Engineer: The target is a bacterial protein with a transcriptional coactivator p15 (PC4) C-terminal domain: MNNQDEFKFEITKSYGVISAGKGGWNTELNEVSWNGRDPKFDIRPWSPDHQKMGKGITLTRDELIALKKLLDEAGI

The starting binder is a nanobody: QVQLQESGGGLVQPGGSLRLSCAASGFTFSDYNMYWVRQAPEKGLEWVSTIYNNDGQTYYKDSVKGRFTVSRDNAKNTLYLQMNSLKPEDAAQYYCAAGVATYSGKFRYRGQGTQVTVSS

In silico complex, binder last:
Amino acid sequence: MNNQDEFKFEITKSYGVISAGKGGWNTELNEVSWNGRDPKFDIRPWSPDHQKMGKGITLTRDELIALKKLLDEAGI
Amino acid sequence: QVQLQESGGGLVQPGGSLRLSCAASGFTFSDYNMYWVRQAPEKGLEWVSTIYNNDGQTYYKDSVKGRFTVSRDNAKNTLYLQMNSLKPEDAAQYYCAAGVATYSGKFRYRGQGTQVTVSS
């Protein structure tokens, strides 16, 4: 069956919690390998056992660096 | 080569306590959130606890909250589980785990486990 049960990921490095949510769900910054590909940075909510994920965004290293520069320029 | 080695299991009476340890090597321990999971005979793997690598936040399966305490020592690459007020339903092979490897609930690294038996 060609559904999300065949979808694979690996959290290869954890950087920490950006914000705490309800029910132990946390929005986190991690490195994640999707379907065996090289890890990218990833920001999304996760259940406490990390078996469930919410919607989020995947960023290359260059994109994350650019985001940092934009935040610094904005004074945030 | 990644190794996770659990110890500290044994036989206890209901209401008793055990402290499990997990020695880790072959990876950067401080990069990973760590987990305790358990498996009773003929049952699936059941998540028990999570501890975060950066700030040490902890989360527990509801049935063990208030009885179990997870902790870690990043300098010693060691994960711990203090289990108090043990019940027969806690009897299982306990594994420490690191890394989340599939959407369907698998962990990348898991040790050989240590047996916890609670005699009625």

Numbering each chain sequentially, how does it sit?

Analyst: Every structure and outcome here is computed, not measured. CDR3 pairs its backbone with target Phe9 and Ile11. In CDR2, Tyr52 lies against target Val17 and hydrogen-bonds to Asn26, Glu28 and His50. Binder Tyr35, Trp47 and Thr50 meet the target's Pro48 to His50 loop.

Engineer: Suppose Tyr52His + Tyr59Ala goes in, replacing that central tyrosine and another touching target Gly24, Asn26 and Pro48. What happens to binding?

Analyst: Probably little change, so the parent sequence stays. Both smaller residues only graze the target, and the contacts don't explain why that costs so little.

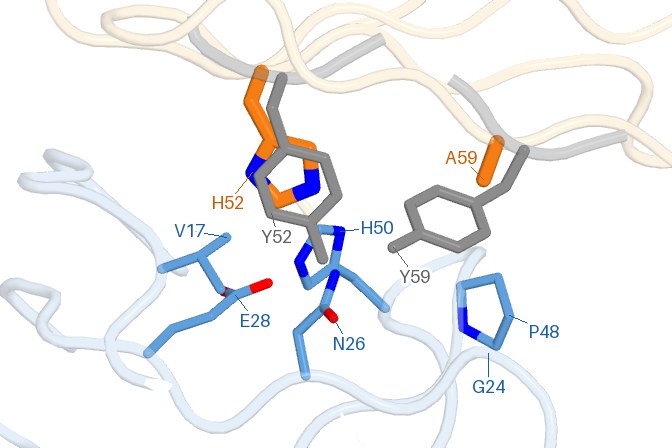
Tyr52His + Tyr59Ala, with old side chains gray, new ones orange, and target residues including Asn26, Pro48 and His50 blue. Here and below, any dashes link polar atoms that lie close in one sampled model; the text goes by what most predictions agree on, which may be fewer bonds.

Engineer: What does Asn53Tyr + Phe107Tyr do? The asparagine bonds to target Ser14; the phenylalanine brushes target Asp49 and Gln51.

Analyst: It strengthens predicted binding and becomes the parent sequence. Tyr53 rests against target Ser14 and Tyr15, bonding to both backbones, while Tyr107 bonds to target Asp49's backbone. These gains apparently outweigh lost CDR1 contacts with target Lys13 and Ser14, though neither substitution can be credited alone.

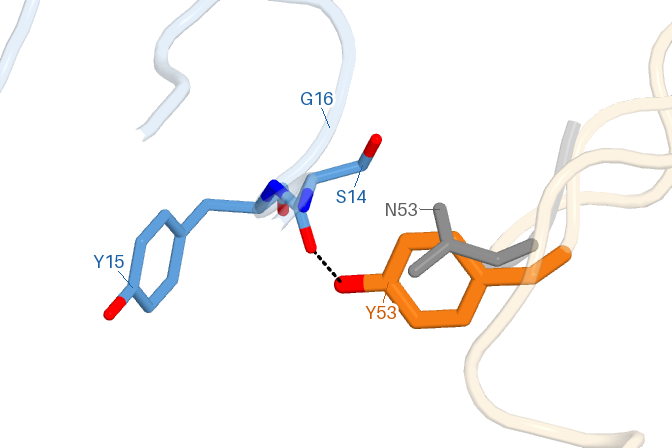
Asn53Tyr beside target Ser14, Tyr15 and Gly16.

Engineer: Tyr52Arg + Lys106Ser changes the central tyrosine and a lysine touching target Gln51. Does this mutant bind better or worse?

Analyst: Far worse, by prediction, with no reliable placement on the target. Flexible, charged arginine may fit the ring's site poorly, but losing the lysine could also matter.

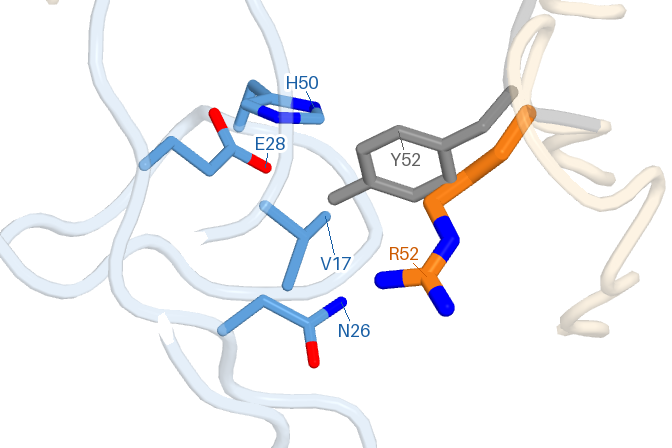
Tyr52Arg near target Val17, Asn26, Glu28 and His50.

Engineer: With Tyr35His + Ala101Leu, is the complex more or less stable? The tyrosine bonds to target His50; the alanine meets target Glu10.

Analyst: Much less stable in the model, and its arrangement is uncertain. Histidine may fall short of its partner, or leucine may crowd the target strand.

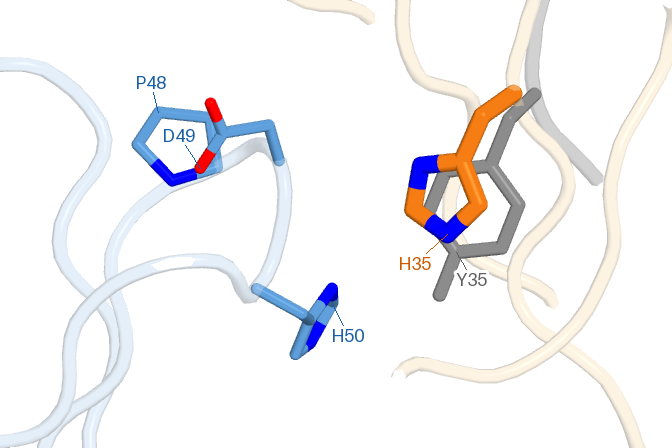
Tyr35His beside target Pro48, Asp49 and His50.

Engineer: Does Tyr59His + Thr102Ser gain or lose affinity? The tyrosine bonds to target Asn26, the threonine to target Phe9's backbone.

Analyst: It gains predicted affinity, and both substitutions carry forward. Ser102 keeps the threonine's bonds. His59 still lies against target Gly24 and Pro48, while binder Gln57 takes over the Asn26 bond. Smaller residues may settle better together here.

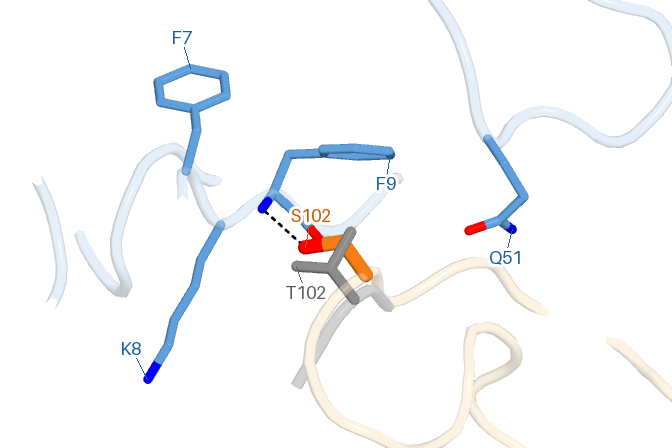
Thr102Ser near target Phe7, Lys8 and Phe9.

Engineer: Is Thr50Tyr + His59Thr an improvement? Both old residues touch target Pro48, the threonine bonding to its backbone.

Analyst: No, it's a large predicted step backward, with no dependable binding geometry. Tyrosine may be too bulky at 50, and removing the ring at 59 may add to the cost.

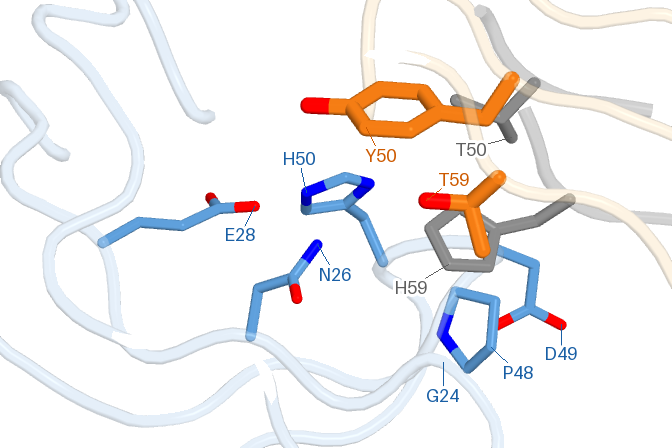
Thr50Tyr + His59Thr near target Gly24, Asn26 and Pro48.

Engineer: Suppose Tyr52Asn + Arg108His replaces the central tyrosine and the arginine salt-bridged to target Glu10. What happens?

Analyst: Binding probably weakens sharply, and no convincing complex emerges. Both replacements are shorter and histidine is mostly neutral, so packing and charge pairing could both suffer.

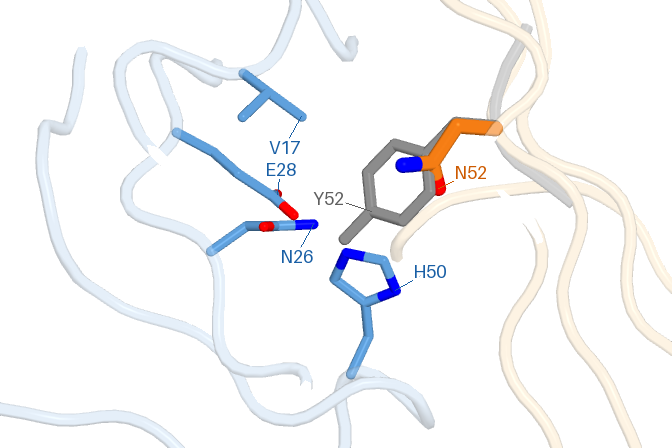
Tyr52Asn laid onto the earlier design's pose, near target Val17, Asn26, Glu28 and His50.

Engineer: What does Tyr52His + Tyr103Gly do? Besides the central tyrosine, it removes one that leans on target Lys8 and bonds to Glu10.

Analyst: It greatly weakens modelled binding. His52 only skims its neighbours, and Gly103 hardly reaches target Gln51. Since His52 is tolerated in the earlier mutant, losing Tyr103 is the likelier cause, although the backgrounds differ.

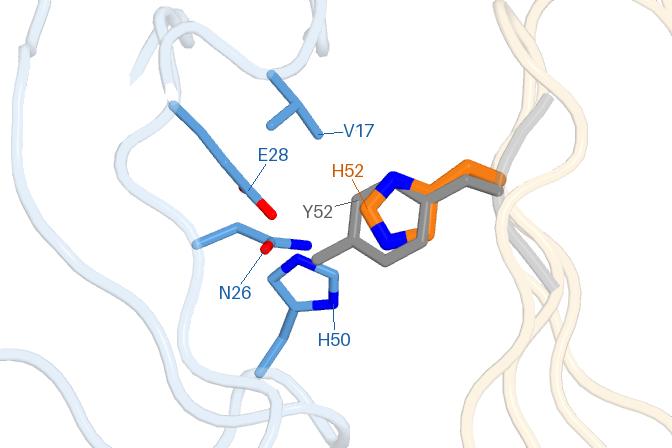
Tyr52His among target Val17, Asn26, Glu28 and His50.

Engineer: I'm considering Tyr32Glu + Ala101Ser. That tyrosine now has no steady contact, and the alanine touches target Glu10. Better or worse?

Analyst: Better; predicted binding improves, making this the parent sequence. Ser101 adds a hydrogen bond to target Glu10. Binder Tyr103 now rests against that glutamate and bonds instead to target Gly36's backbone, while Tyr53 releases target Tyr15. A small hydroxyl plausibly suits the carboxylate, though Glu32, without steady contacts, could help indirectly.

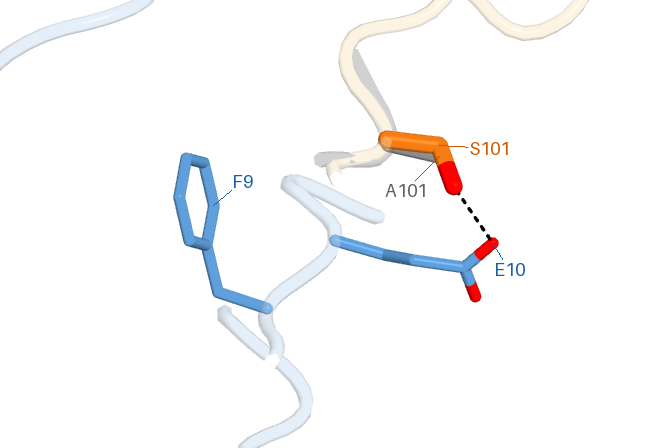
Ala101Ser beside target Phe9 and Glu10.

Engineer: Would Ser102Phe + Arg108Glu make the complex more or less stable? The serine touches target Lys8 and bonds twice to Phe9; the arginine now only grazes target Glu10.

Analyst: Far less stable, as modelled. Phe102 keeps the backbone pairing but lacks the hydroxyl bond, and Glu108 puts negative charge beside target Glu10. The missing bond and the repulsion may both hurt.

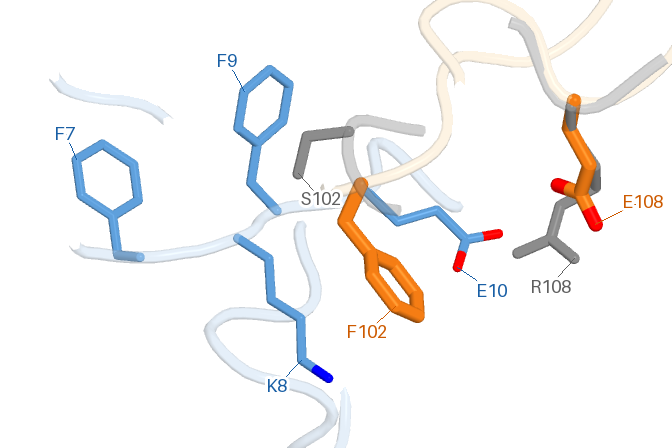
Ser102Phe + Arg108Glu near target Lys8, Phe9 and Glu10.

Engineer: Tyr35Thr + Tyr52Phe changes two tyrosines bonded to target His50. Does it gain or lose affinity?

Analyst: Predicted affinity falls steeply, leaving no trustworthy pose. Phenylalanine lacks the hydroxyl and threonine lacks the reach, so the bonds around His50 probably unravel.

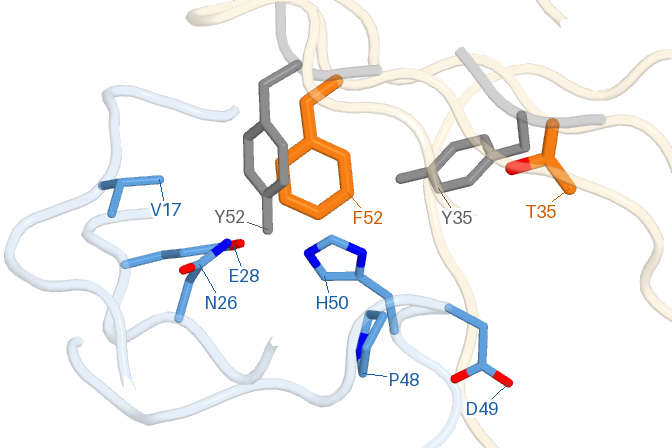
Tyr35Thr + Tyr52Phe near target Asn26, Glu28 and His50.

Engineer: Is His59Tyr + Val100Ile an improvement? The histidine touches target Gly24 and Pro48, the valine target Ile11 and His50.

Analyst: No, it's a predicted step backward. Ile100 adds contact with target Phe9, and Tyr59 reclaims target Asn26 from binder Gln57. The contacts don't clearly explain the decline.

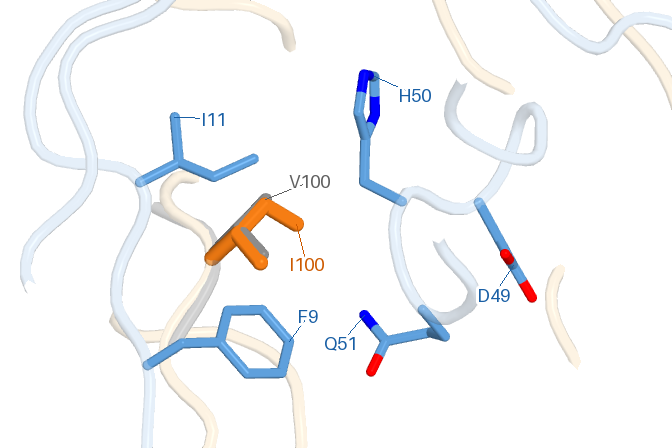
Val100Ile near target Phe9, Ile11 and His50.

Engineer: Suppose Tyr107Glu + Arg108Lys goes in. The tyrosine bonds to target Asp49's backbone, and the arginine brushes target Glu10. What follows?

Analyst: Binding probably weakens greatly, and the binder's position becomes uncertain. Lysine preserves the charge, so suspicion leans toward glutamate, which target Asp49 could repel.

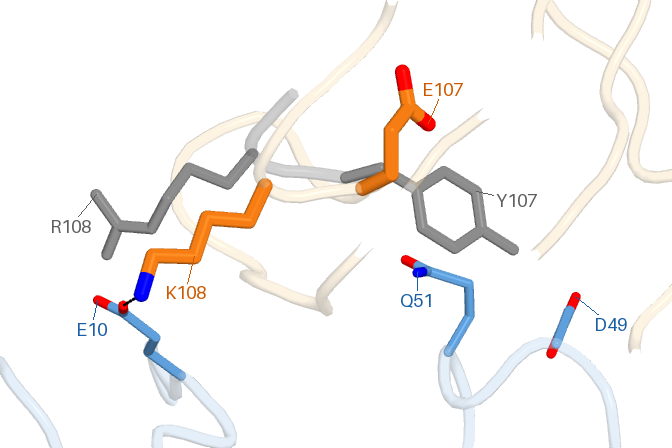
Tyr107Glu + Arg108Lys near target Glu10, Asp49 and Gln51.

Engineer: What does His59Tyr + Ser102Ile do? The histidine meets target Gly24 and Pro48, the serine target Lys8 and Phe9.

Analyst: It weakens predicted binding. Ile102 retains only the backbone pairing with Phe9, and Tyr59 again replaces binder Gln57 at target Asn26. The lost hydroxyl may matter, but both mutants restoring Tyr59 decline, so that substitution is suspect too.

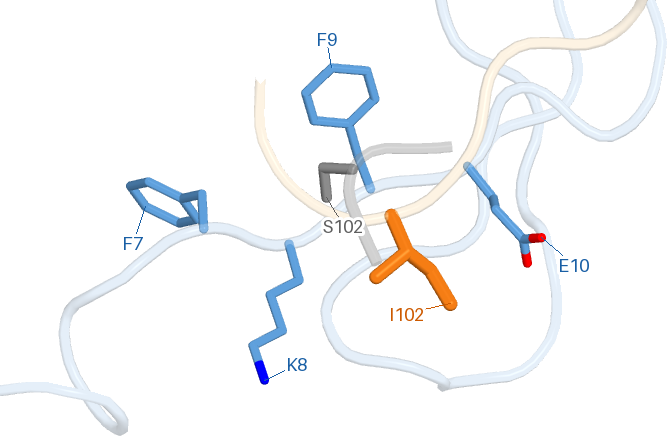
Ser102Ile beside target Lys8, Phe9 and Glu10.

Engineer: Ser101Ala + Ser102Thr reverts the serines bonded to target Glu10 and Phe9. Better or worse?

Analyst: Neither; predicted binding is about the same, and the parent sequence stays. Ala101 loses its hydrogen bond, while Thr102 keeps both. Binder Arg108 may compensate by settling against target Glu10 and bonding to Ile11's backbone. Neither serine looks essential, which hints that their partner substitutions contribute to the earlier gains.

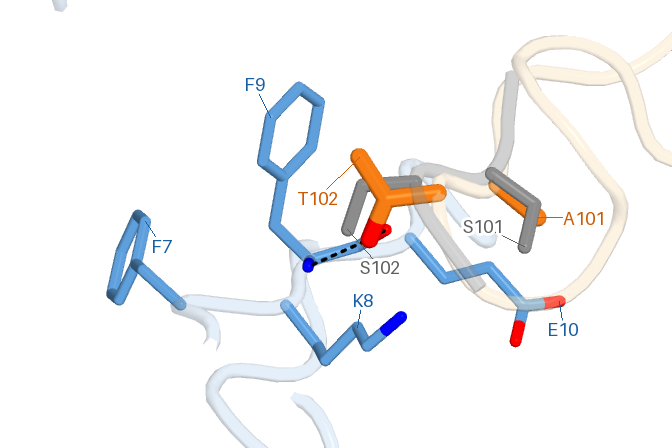
Ser101Ala + Ser102Thr near target Lys8, Phe9 and Glu10.

Engineer: With Gln57Asn + Gly105Tyr, is the complex more or less stable? The glutamine bonds to target Asn26; the glycine skims target Gln51.

Analyst: Much less stable, by prediction. Tyr105 gains bonds to target Asp49 and Gln51, but the shorter Asn57 loses contact and binder Tyr103 loses its bond to target Gly36. Those losses, or loop strain from replacing glycine, may outweigh the additions.

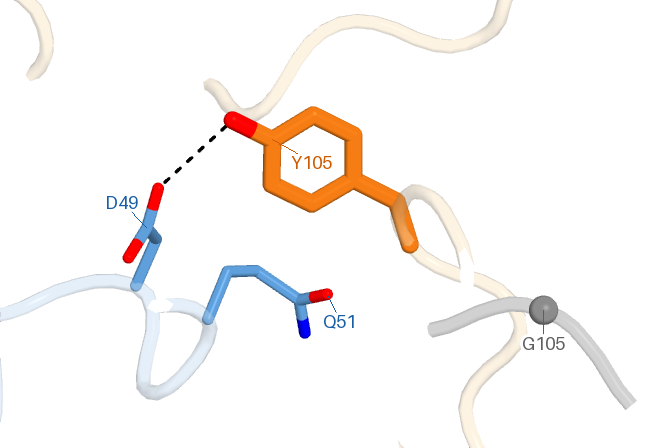
Gly105Tyr near target Asp49 and Gln51, with the old binder laid onto the new pose.

Engineer: Which design is best overall?

Analyst: The one carrying Tyr32Glu + Asn53Tyr + Tyr59His + Ala101Ser + Thr102Ser + Phe107Tyr. Its interface is confidently modelled, and it is predicted to bind far better than the start: QVQLQESGGGLVQPGGSLRLSCAASGFTFSDENMYWVRQAPEKGLEWVSTIYYNDGQTHYKDSVKGRFTVSRDNAKNTLYLQMNSLKPEDAAQYYCAAGVSSYSGKYRYRGQGTQVTVSS

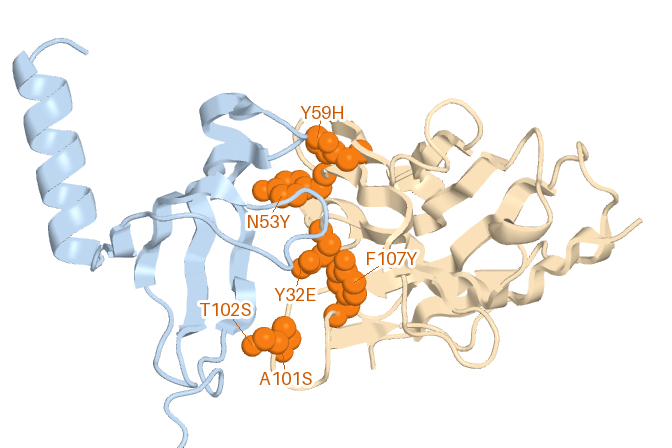
The final complex, with the target pale blue, the binder pale orange and side chains that differ from the start as orange spheres.

Engineer: What does this target want from a binder?

Analyst: The predictions favor a CDR3 that pairs with target Phe9 and Ile11, using valine at 100, small residues at 101, serine or threonine at 102, and Tyr103 alongside. Around target His50 and Pro48, they favor binder Tyr35, Tyr52 and Trp47, compact Thr50, and His59 with Gln57 reaching target Asn26. Binder tyrosines at 53 and 107 bond to the target's backbone.

Because the substitutions come in pairs, individual preferences remain inferences. Still, the predictions argue against acidic residues facing target Glu10 or Asp49, bulk at binder positions 50, 101, 102 or 105, and removing several interface tyrosines together.